Designing a minibinder for the serine-protein kinase RsbW

The target is the serine-protein kinase RsbW from Methanobrevibacter, possibly a single domain of it: MEKIVVPGKVEYLSQVQEFINSKLKYYELLPKFQMQLELVIEEIFINIVKYAHMEDSSENKIVIYSLFDEESSVLTIKFVDKGIPFNPLKEEDPDLNADIENRKIGGLGLFLVKKNTDELEYKYKKGKNILTFKKSLK

The starting design is an 89-residue minibinder: NELPEKLVKEAAKNMAKFKDFVLENVEFLDEKEKEDFSAFADKQADFGVSEILSGKVTTEKEAKNALRIVRRIILRVVLLIIAKAEEKQ

Co-folded model of the target and the binder:
């Protein structure tokens, strides 16, 4: 898997987006999937920056791995950081019809990440937060 | 700093236009769902405003971040609509 290493700061989100998009440069990605992928990457990255890297420090790094399997059209992305243990997947999914008026911003982001990925897994192992998602682009 | 306030006003205006466009053109939402979507869109605009105003906009990088927040809000709304449509199928 190829990887990029960035500081845990919001300003590096565009580099992460470009790194992942570079795996897809020869793949005709439908606009729907482009929007879904962009949002999923941003919600995950921003949550890591906000909650695992609660204090601004250029020494805190986020490692992003990517693999695109062209045969299956499945993209696998893994986010690794050494920040404070934080599992964004433990937030409850609100009922879209019942909870919209009371939805917290973090809860909506997670709901949309879960809705727009095919597999989503969090692990804390050897001092590292590890968040992995898979998305079919077909 | 005038730049963040100008961005906030422009973002709020564009979000309102986008919200109205969706409500007028997305027929698979019933009245309750339209009300919930409208309230959600308003709350997301308010959140985006708060994130922009809490940021210190003194550089081009900070201005780009403010625009990213606006784009994130738009994407959330669009993808929520798509998710609602898929639930009805």
């Amino acid at each position: 898997m190829e990887k990029i290493v960035v500081p845990g700061k919001v300003e590096y989100l565009s580099q992460v987006q470009e790194f992942i998009n570079s795996k897809l440069k020869y793949y005709e990605l439908l606009p729907k999937f482009q929007m879904q992928l962009e949002l999923v990457i941003e919600e995950i990255f921003i949550n890591i920056v906000k909650y695992a890297h609660m204090e601004d420090s250029s020494e805190n790094k986020i490692v992003i791995y990517s693999l695109f399997d062209e045969e299956s059209s499945v993209l696998t992305i893994k986010f690794v950081d050494k920040g404070i243990p934080f599992n964004p997947l433990k937030e409850e999914d609100p009922d879209l019809n019942a909870d919209i008026e009371n939805r917290k911003i973090g809860g909506l982001g997670l709901f949309l990440v879960k809705k727009n990925t095919d597999e989503l897994e969090y692990k804390y192992k050897k001092g590292k937060n590890i968040l992995t998602f898979k998305k079919s682009l077909k | 700093n005038e730049l963040p306030e100008k961005l906030v006003k422009e973002a709020a205006k564009n979000m309102a236009k986008f919200k109205d466009f969706v409500l007028e053109n997305v027929e698979f939402l019933d009245e309750k769902e339209k009300e919930d979507f409208s309230a959600f869109a308003d709350k997301q605009a308010d959140f985006g405003v708060s994130e922009i105003l809490s940021g210190k906009v003194t550089t081009e990088k900070e201005a780009k971040n403010a625009l990213r927040i606006v784009r994130r809000i738009i994407l959330r709304v669009v993808l929520l609509i798509i998710a609602k449509a898929e639930e009805k199928q």

All structures and outcomes here are a model's predictions, and none has been verified by measurement.

Trial 1. Problem: Phe40, in the binder's second helix, rests against the target's Leu108. Predict which way Phe40→Leu shifts affinity relative to the current lead, which for now is the starting design. Solution: Neither way; affinity is likely unchanged, and the lead stays. Leu40 only grazes Leu108, and the binder's Arg72 loses contact with the target's Ile46. The aromatic ring apparently contributes little here.

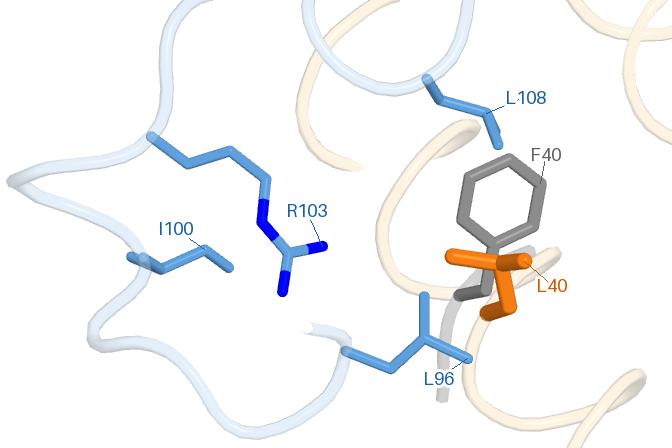
Phe40→Leu near the target's Leu96, Ile100, Arg103 and Leu108, with the old side chain in gray, the new one in orange and target residues in blue. These views use one predicted model apiece and draw its polar contacts as dashes; only those that persist from model to model count as bonds in the text.

Trial 2. Problem: Leu79, in the binder's third helix, lies against the target's Met35, Gln36 and Leu39. Is Leu79→Pro predicted to give better affinity than the current lead has? Solution: No, far poorer, and the change is dropped. The model finds no reliable way to seat this variant. Proline lacks the backbone NH that a helix needs, so it probably distorts the helix while also removing leucine's hydrophobic contact.

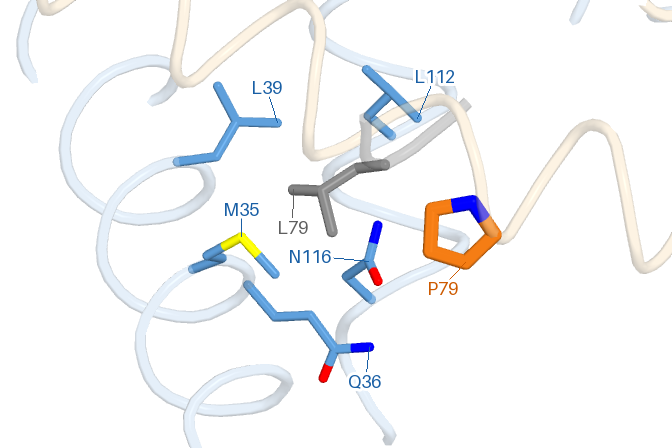
Leu79→Pro, overlaid on the earlier design's pose, with the target's Met35, Gln36 and Leu39.

Trial 3. Problem: Arg76, in the binder's third helix, forms a salt bridge with the target's Glu43, hydrogen-bonds to the backbone of Ile105 and leans on Leu108 and Leu112. With Arg76→Trp, is the binder expected to become less sticky toward the target? Solution: Yes, much less sticky in the prediction, so Arg76 stays. No dependable binding arrangement emerges. Tryptophan has no charge to offer Glu43, and its rigid rings probably cannot follow arginine's path.

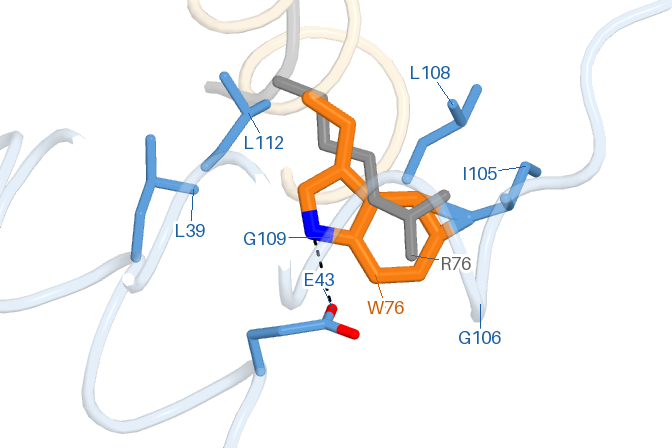
Arg76→Trp among the target's Glu43, Ile105, Leu108 and Leu112.

Trial 4. Problem: The binder's Arg76 reaches past the target's Leu108 and Leu112 to Glu43 and the Ile105 backbone. Rate the predicted effect of Arg76→Asn: helps, hurts or neutral? Solution: It hurts badly and is discarded. Again the binder cannot be placed with confidence. Asparagine can form hydrogen bonds, but it is short and uncharged, which suggests that polarity alone does not satisfy this site.

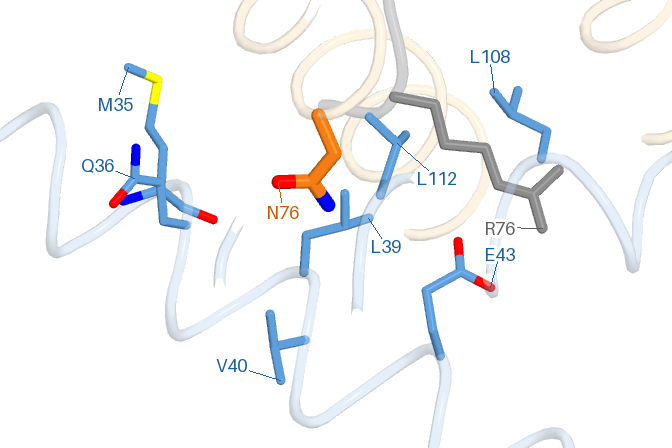
Arg76→Asn, overlaid on the earlier design's pose, with the target's Leu39, Glu43, Leu108 and Leu112.

Trial 5. Problem: Leu75, in the binder's third helix, nestles against the target's Met35, Glu38 and Leu39. In which direction does Leu75→Phe move predicted affinity? Solution: Sharply downward, and Leu75 is retained. The position of the binder becomes uncertain. Phenylalanine is hydrophobic too, so the likely trouble is shape: a broad, flat ring may not fit where branched leucine does.

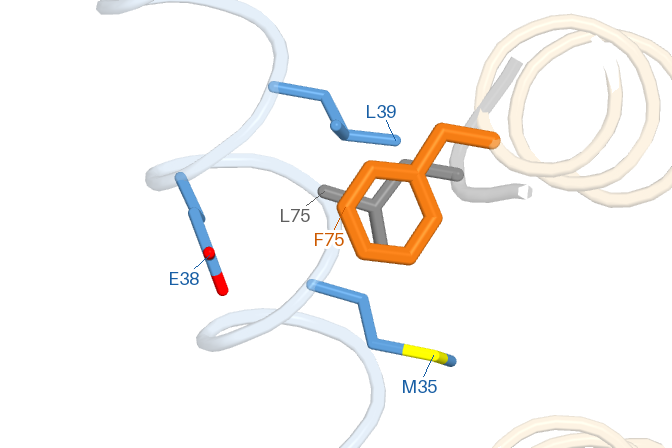
Leu75→Phe beside the target's Met35, Glu38 and Leu39.

Trial 6. Problem: Phe47, in the binder's second helix, touches the target's Ile105. Does Phe47→Tyr give better predicted affinity than the current lead has? Solution: Yes, better, and this variant becomes the current lead. Tyr47 lies against the target's Ile100 instead. The ring keeps a hydrophobic partner, and the added hydroxyl may favor the new placement, although no hydrogen bond to the target appears that would explain the gain.

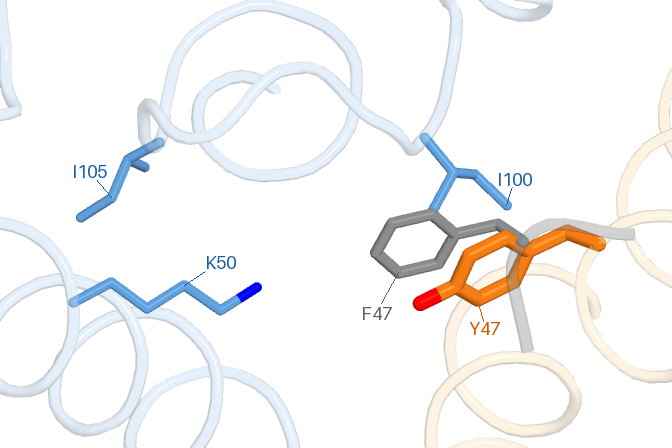
Phe47→Tyr with the target's Lys50, Ile100 and Ile105.

Trial 7. Problem: Ala83, late in the binder's third helix, contacts the target's Lys115. Does Ala83→Leu make the modelled binder less sticky? Solution: No, it is predicted to be far stickier and takes over as the current lead, carrying Tyr47 with it. Leu83 meets the target's Phe111 as well as Lys115, and the binder shifts position. In its first helix, Phe21 now meets the target's Pro31 and Met35, and Asn25 meets Pro31. Meanwhile the binder's Phe40 leaves the target's Leu108, and its Val78 eases away from Met35. The larger side chain probably fills space that alanine leaves empty, and the recruited first helix may supply part of the gain.

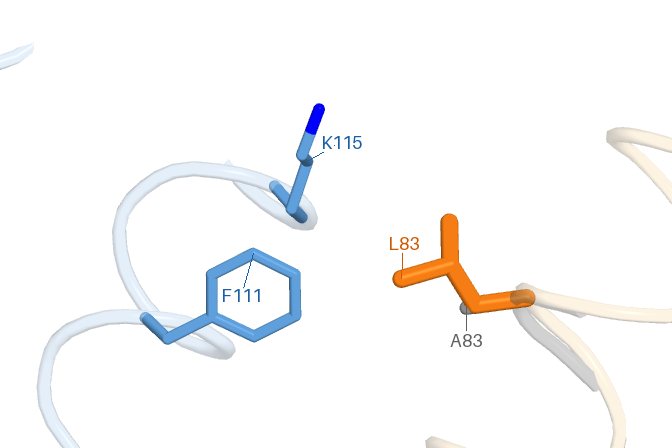
Ala83→Leu beside the target's Phe111 and Lys115.

Trial 8. Problem: In the current lead, Leu80 of the third helix sits against the target's Leu108. Is Leu80→Phe expected to help, hurt or be neutral? Solution: It hurts greatly and is not kept. Phe80 contacts Leu96, in a target loop, and the binder moves. Its Val78 regains the target's Met35, but its Phe21 loses Pro31 and Met35, and its Asn25 loses Pro31. The ring seems too bulky for the arrangement that engages the first helix.

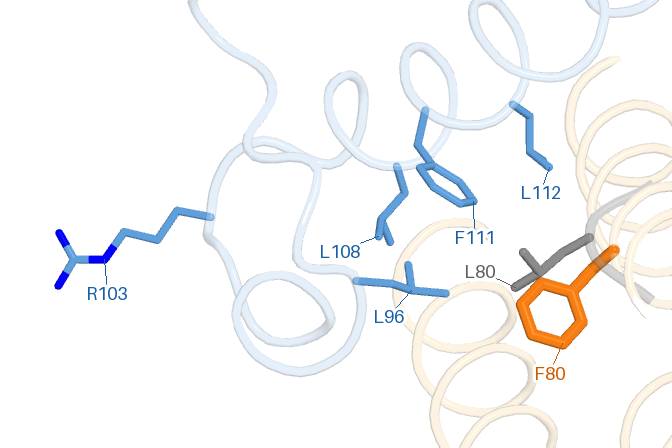
Leu80→Phe near the target's Leu96, Leu108, Phe111 and Leu112.

Trial 9. Problem: Lys6, in the binder's first helix, has no lasting contact with the target. Predict how Lys6→Arg shifts affinity. Solution: Affinity is likely unchanged, and the lead stands. Arg6 also stays clear of the target, though the binder's Arg72 picks up a contact with the target's Asp93. Exchanging positive side chains away from the interface would be expected to matter little.

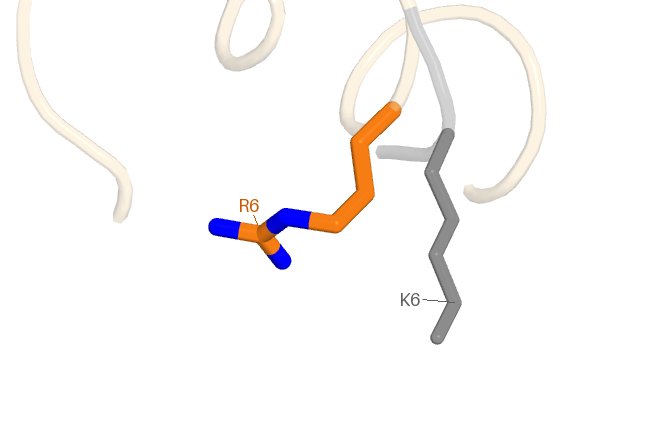
Lys6→Arg, with no target residue near enough to be drawn.

Trial 10. Problem: Lys61, in the binder's third helix, lies against the target's Glu11 and forms a salt bridge with it. Should Lys61→His give better predicted affinity than the current lead has? Solution: No, about equal, so Lys61 remains. His61 still touches Glu11 but without the salt bridge, and the binder's Leu80 gains contact with the target's Ile100. This charge pair at the end of the interface appears dispensable, perhaps because water competes for it.

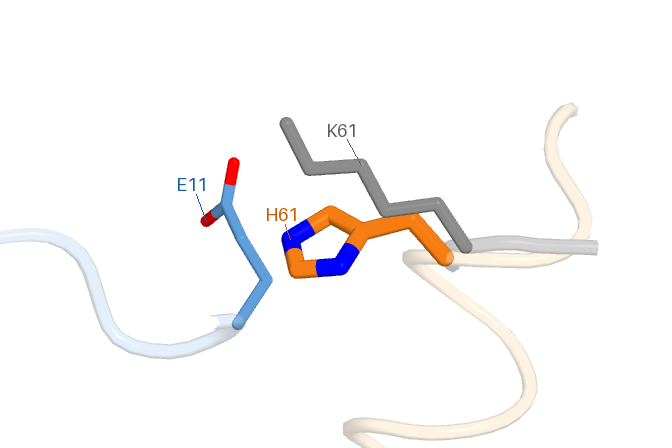
Lys61→His beside the target's Glu11.

Trial 11. Problem: Ile73, in the binder's third helix, just brushes the target's Ile105. With Ile73→Ala, does predicted stickiness fall? Solution: No, it stays about level, and the lead is unchanged. Ala73 makes no consistent target contact. The binder's Leu80 gains the target's Ile100, while its Arg72 loses Ile46. Isoleucine's light touch seems to be worth little.

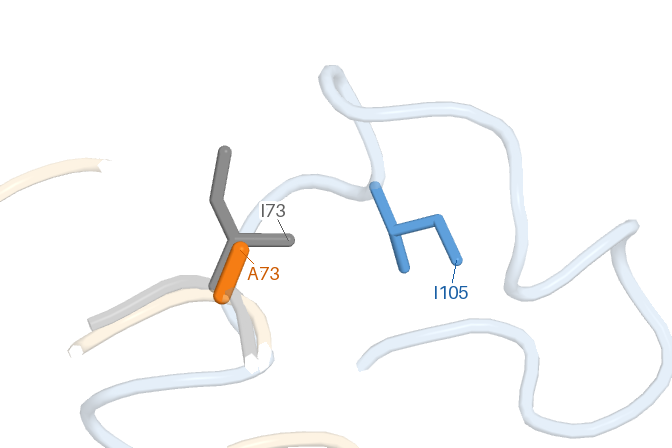
Ile73→Ala near the target's Ile105.

Trial 12. Problem: The binder's Leu83 rests on the target's Phe111 and Lys115. Rate Leu83→His in the model: helps, hurts or neutral? Solution: Neutral, and Leu83 is carried forward. His83 keeps the same partners. Since a more polar ring does about as well as leucine, the advantage over alanine probably comes from reaching Phe111 more than from strong hydrophobicity.

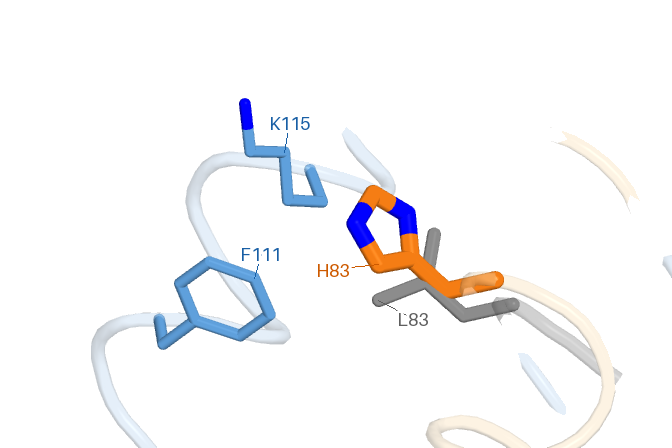
Leu83→His against the target's Phe111 and Lys115.

Trial 13. Problem: Ile81, in the binder's third helix, makes no persistent contact with the target. Which way does Ile81→Lys send predicted affinity? Solution: Neither up nor down, so the lead holds. Lys81 finds no regular partner on the target either, and the binder's Asn25 slips off the target's Met35. The position is presumably exposed enough to accept a charge.

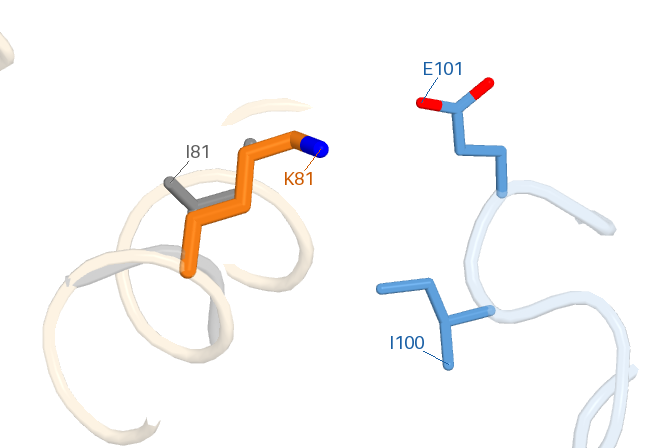
Ile81→Lys with the target's Ile100 and Glu101.

Trial 14. Problem: In the current lead, Arg76 lies along the target's Leu39, Leu108 and Leu112, pairs with Glu43 and hydrogen-bonds to the Ile105 backbone. Is Arg76→Tyr expected to improve on the lead's affinity? Solution: No, predicted affinity is poorer, and arginine stays. Tyr76 keeps the leucine contacts, lies against Ile105 and Gly109, and hydrogen-bonds to Glu43. However, the salt bridge and backbone bond are gone, and the binder's Arg72 loses the target's Ile46. Together with tryptophan and asparagine, this suggests that the site needs arginine's combination of reach, charge and hydrogen bonding.

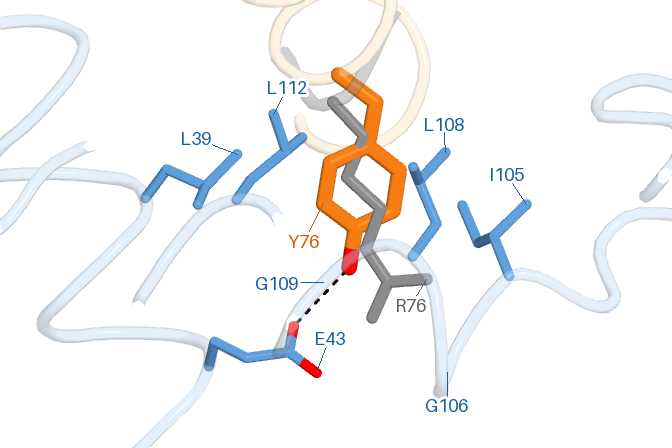
Arg76→Tyr among the target's Leu39, Glu43, Ile105, Leu108, Gly109 and Leu112.

Trial 15. Problem: The current lead's Leu75 contacts the target's Met35 and Glu38. Is a Leu75→Pro variant predicted to be less sticky? Solution: Yes, far less, and it is set aside. The model cannot settle on a bound position. Proline probably disrupts the middle of the main binding helix and, like phenylalanine, fails to reproduce leucine's fit.

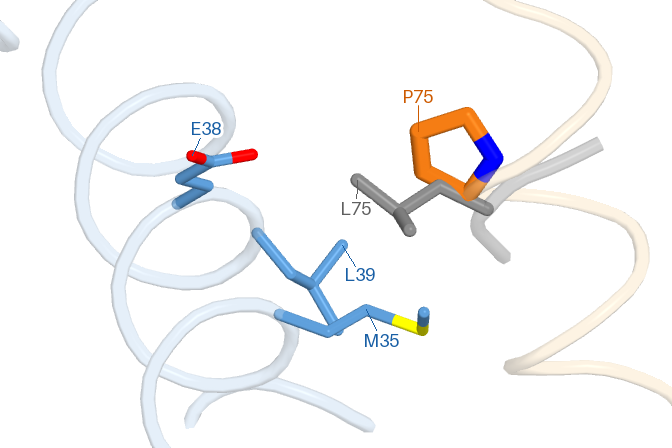
Leu75→Pro beside the target's Met35, Glu38 and Leu39.

Trial 16. Problem: Val78, in the current lead's third helix, only skims the target's Met35. Would Val78→Tyr be predicted to help, hurt or be neutral? Solution: It hurts, so Val78 stays. Tyr78 sits against Met35, and the binder's Leu80 gains the target's Ile100 and Leu112. However, the binder's Leu79 loses Met35, and its Ile82 loses the target's Lys32. The large ring seems to win its contact at the expense of better-placed neighbors.

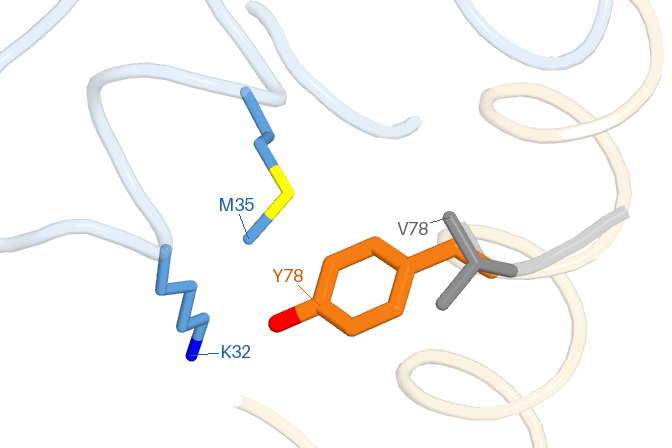
Val78→Tyr near the target's Lys32 and Met35.

Trial 17. Problem: The binder's Ile73 makes only glancing contact with the target's Ile105. Predict the direction in which Ile73→Phe moves affinity. Solution: Downward; affinity likely drops steeply, and the change is rejected. Phe73 has no stable target contact, yet the binder shifts. Its Phe40 returns to the target's Leu108 and its Val78 to Met35, while Phe21 and Asn25 lose the contacts they gained in trial 7. Because alanine is tolerated here, excess bulk is the likely cause, perhaps through crowding within the binder itself.

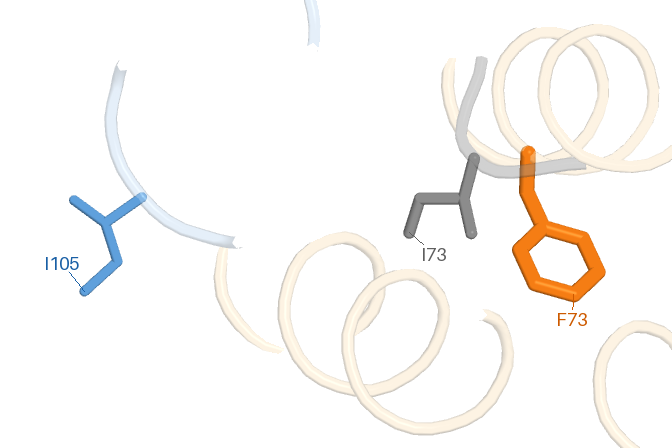
Ile73→Phe near the target's Ile105.

Trial 18. Problem: The binder's Leu79 fits against the target's Met35, Gln36 and Leu39. Does Leu79→Phe offer better computed affinity than the current lead? Solution: No, much poorer, and leucine is kept. Phe79 retains those partners and adds the target's Asn116, while the binder's Leu80 gains Ile100. Yet the binder's Asn25, Arg68 and Arg76 lose the target's Met35, Val10 and Leu39, respectively. The ring may act as a wedge that loosens the surrounding interface. As with proline, leucine's shape appears hard to replace.

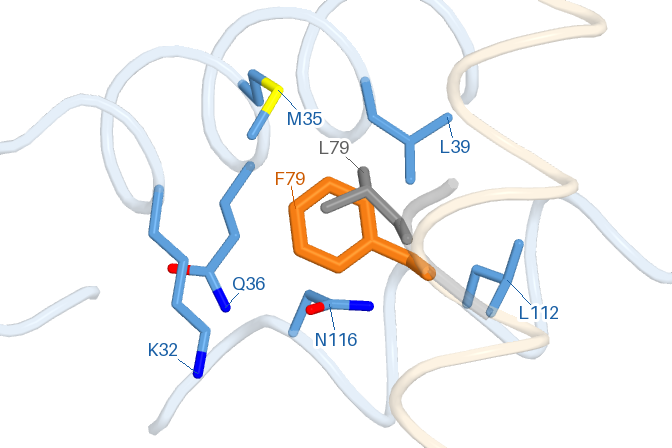
Leu79→Phe among the target's Met35, Gln36, Leu39 and Asn116.

Trial 19. Problem: Arg72, in the binder's third helix, touches the target's Glu42 and Ile46 and forms salt bridges with Glu42 and Glu43. With Arg72→Lys, is the binder expected to lose stickiness? Solution: No, it is predicted to be about equally sticky, and Arg72 remains. Lys72 touches Glu42 but forms no salt bridge, and the binder's Arg68 takes over the Ile46 contact. Keeping a positive charge near this acidic patch may be enough, with neighboring arginines covering the loss.

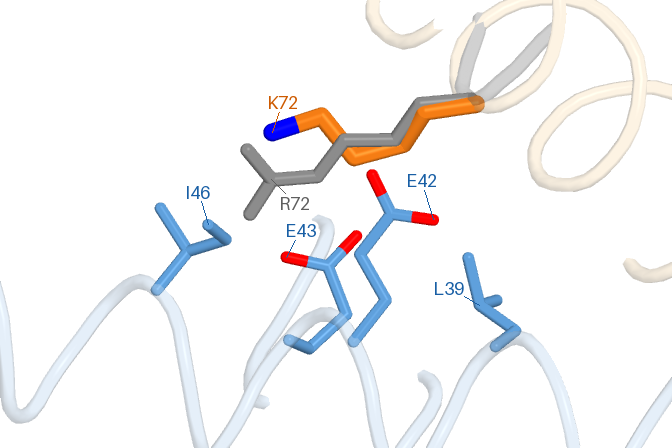
Arg72→Lys with the target's Leu39, Glu42, Glu43 and Ile46.

The best design overall is the lead from trial 7, carrying Phe47→Tyr/Ala83→Leu. It is predicted to bind far better than the starting design, with a confidently modelled interface: NELPEKLVKEAAKNMAKFKDFVLENVEFLDEKEKEDFSAFADKQADYGVSEILSGKVTTEKEAKNALRIVRRIILRVVLLIILKAEEKQ

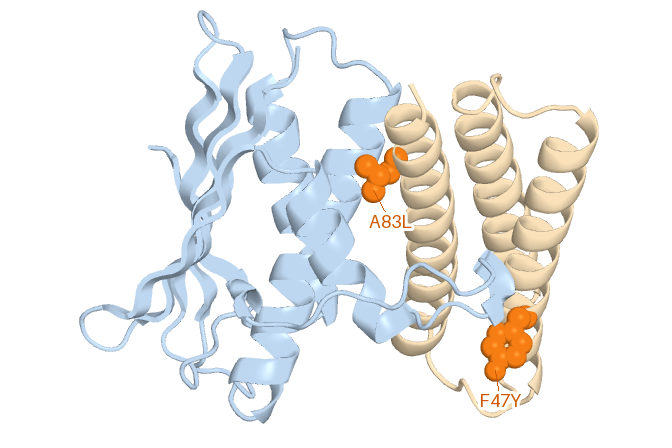
The whole final complex, with the target in pale blue, the binder in pale orange and the side chains that differ from the start as orange spheres.

For this target, the predictions favor an unbroken binder helix that lays leucines against a hydrophobic surface and presents arginines to the acidic patch beside it. The binder's Leu75, Arg76, Leu79 and Leu80 appear to carry the interface. Leucine suits positions 75 and 79, against the target's Met35 and its neighbors, and position 80, against Leu108. Position 76 favors arginine, which joins the target's Glu43 to the Ile105 backbone while lying along nearby leucines. Position 83 wants a side chain large enough to reach the target's Phe111, and leucine or histidine serves. Tyrosine is favored over phenylalanine at 47, although it is not among the final model's main contacts.

The favored arrangement also brings the binder's Phe21 and Asn25 onto the target's Pro31 and Met35. The binder's Arg68, Arg71 and Glu86 pair with the target's Glu42, Glu38 and Lys32, respectively, though none of these binder residues is tested directly. Binder positions 6, 40, 61, 72 and 81 tolerate the changes tried, and 73 accepts alanine. The predictions argue against proline at 75 or 79, against replacing Arg76, and against large aromatic rings at 73, 75, 78, 79 or 80, even where a ring adds a contact of its own.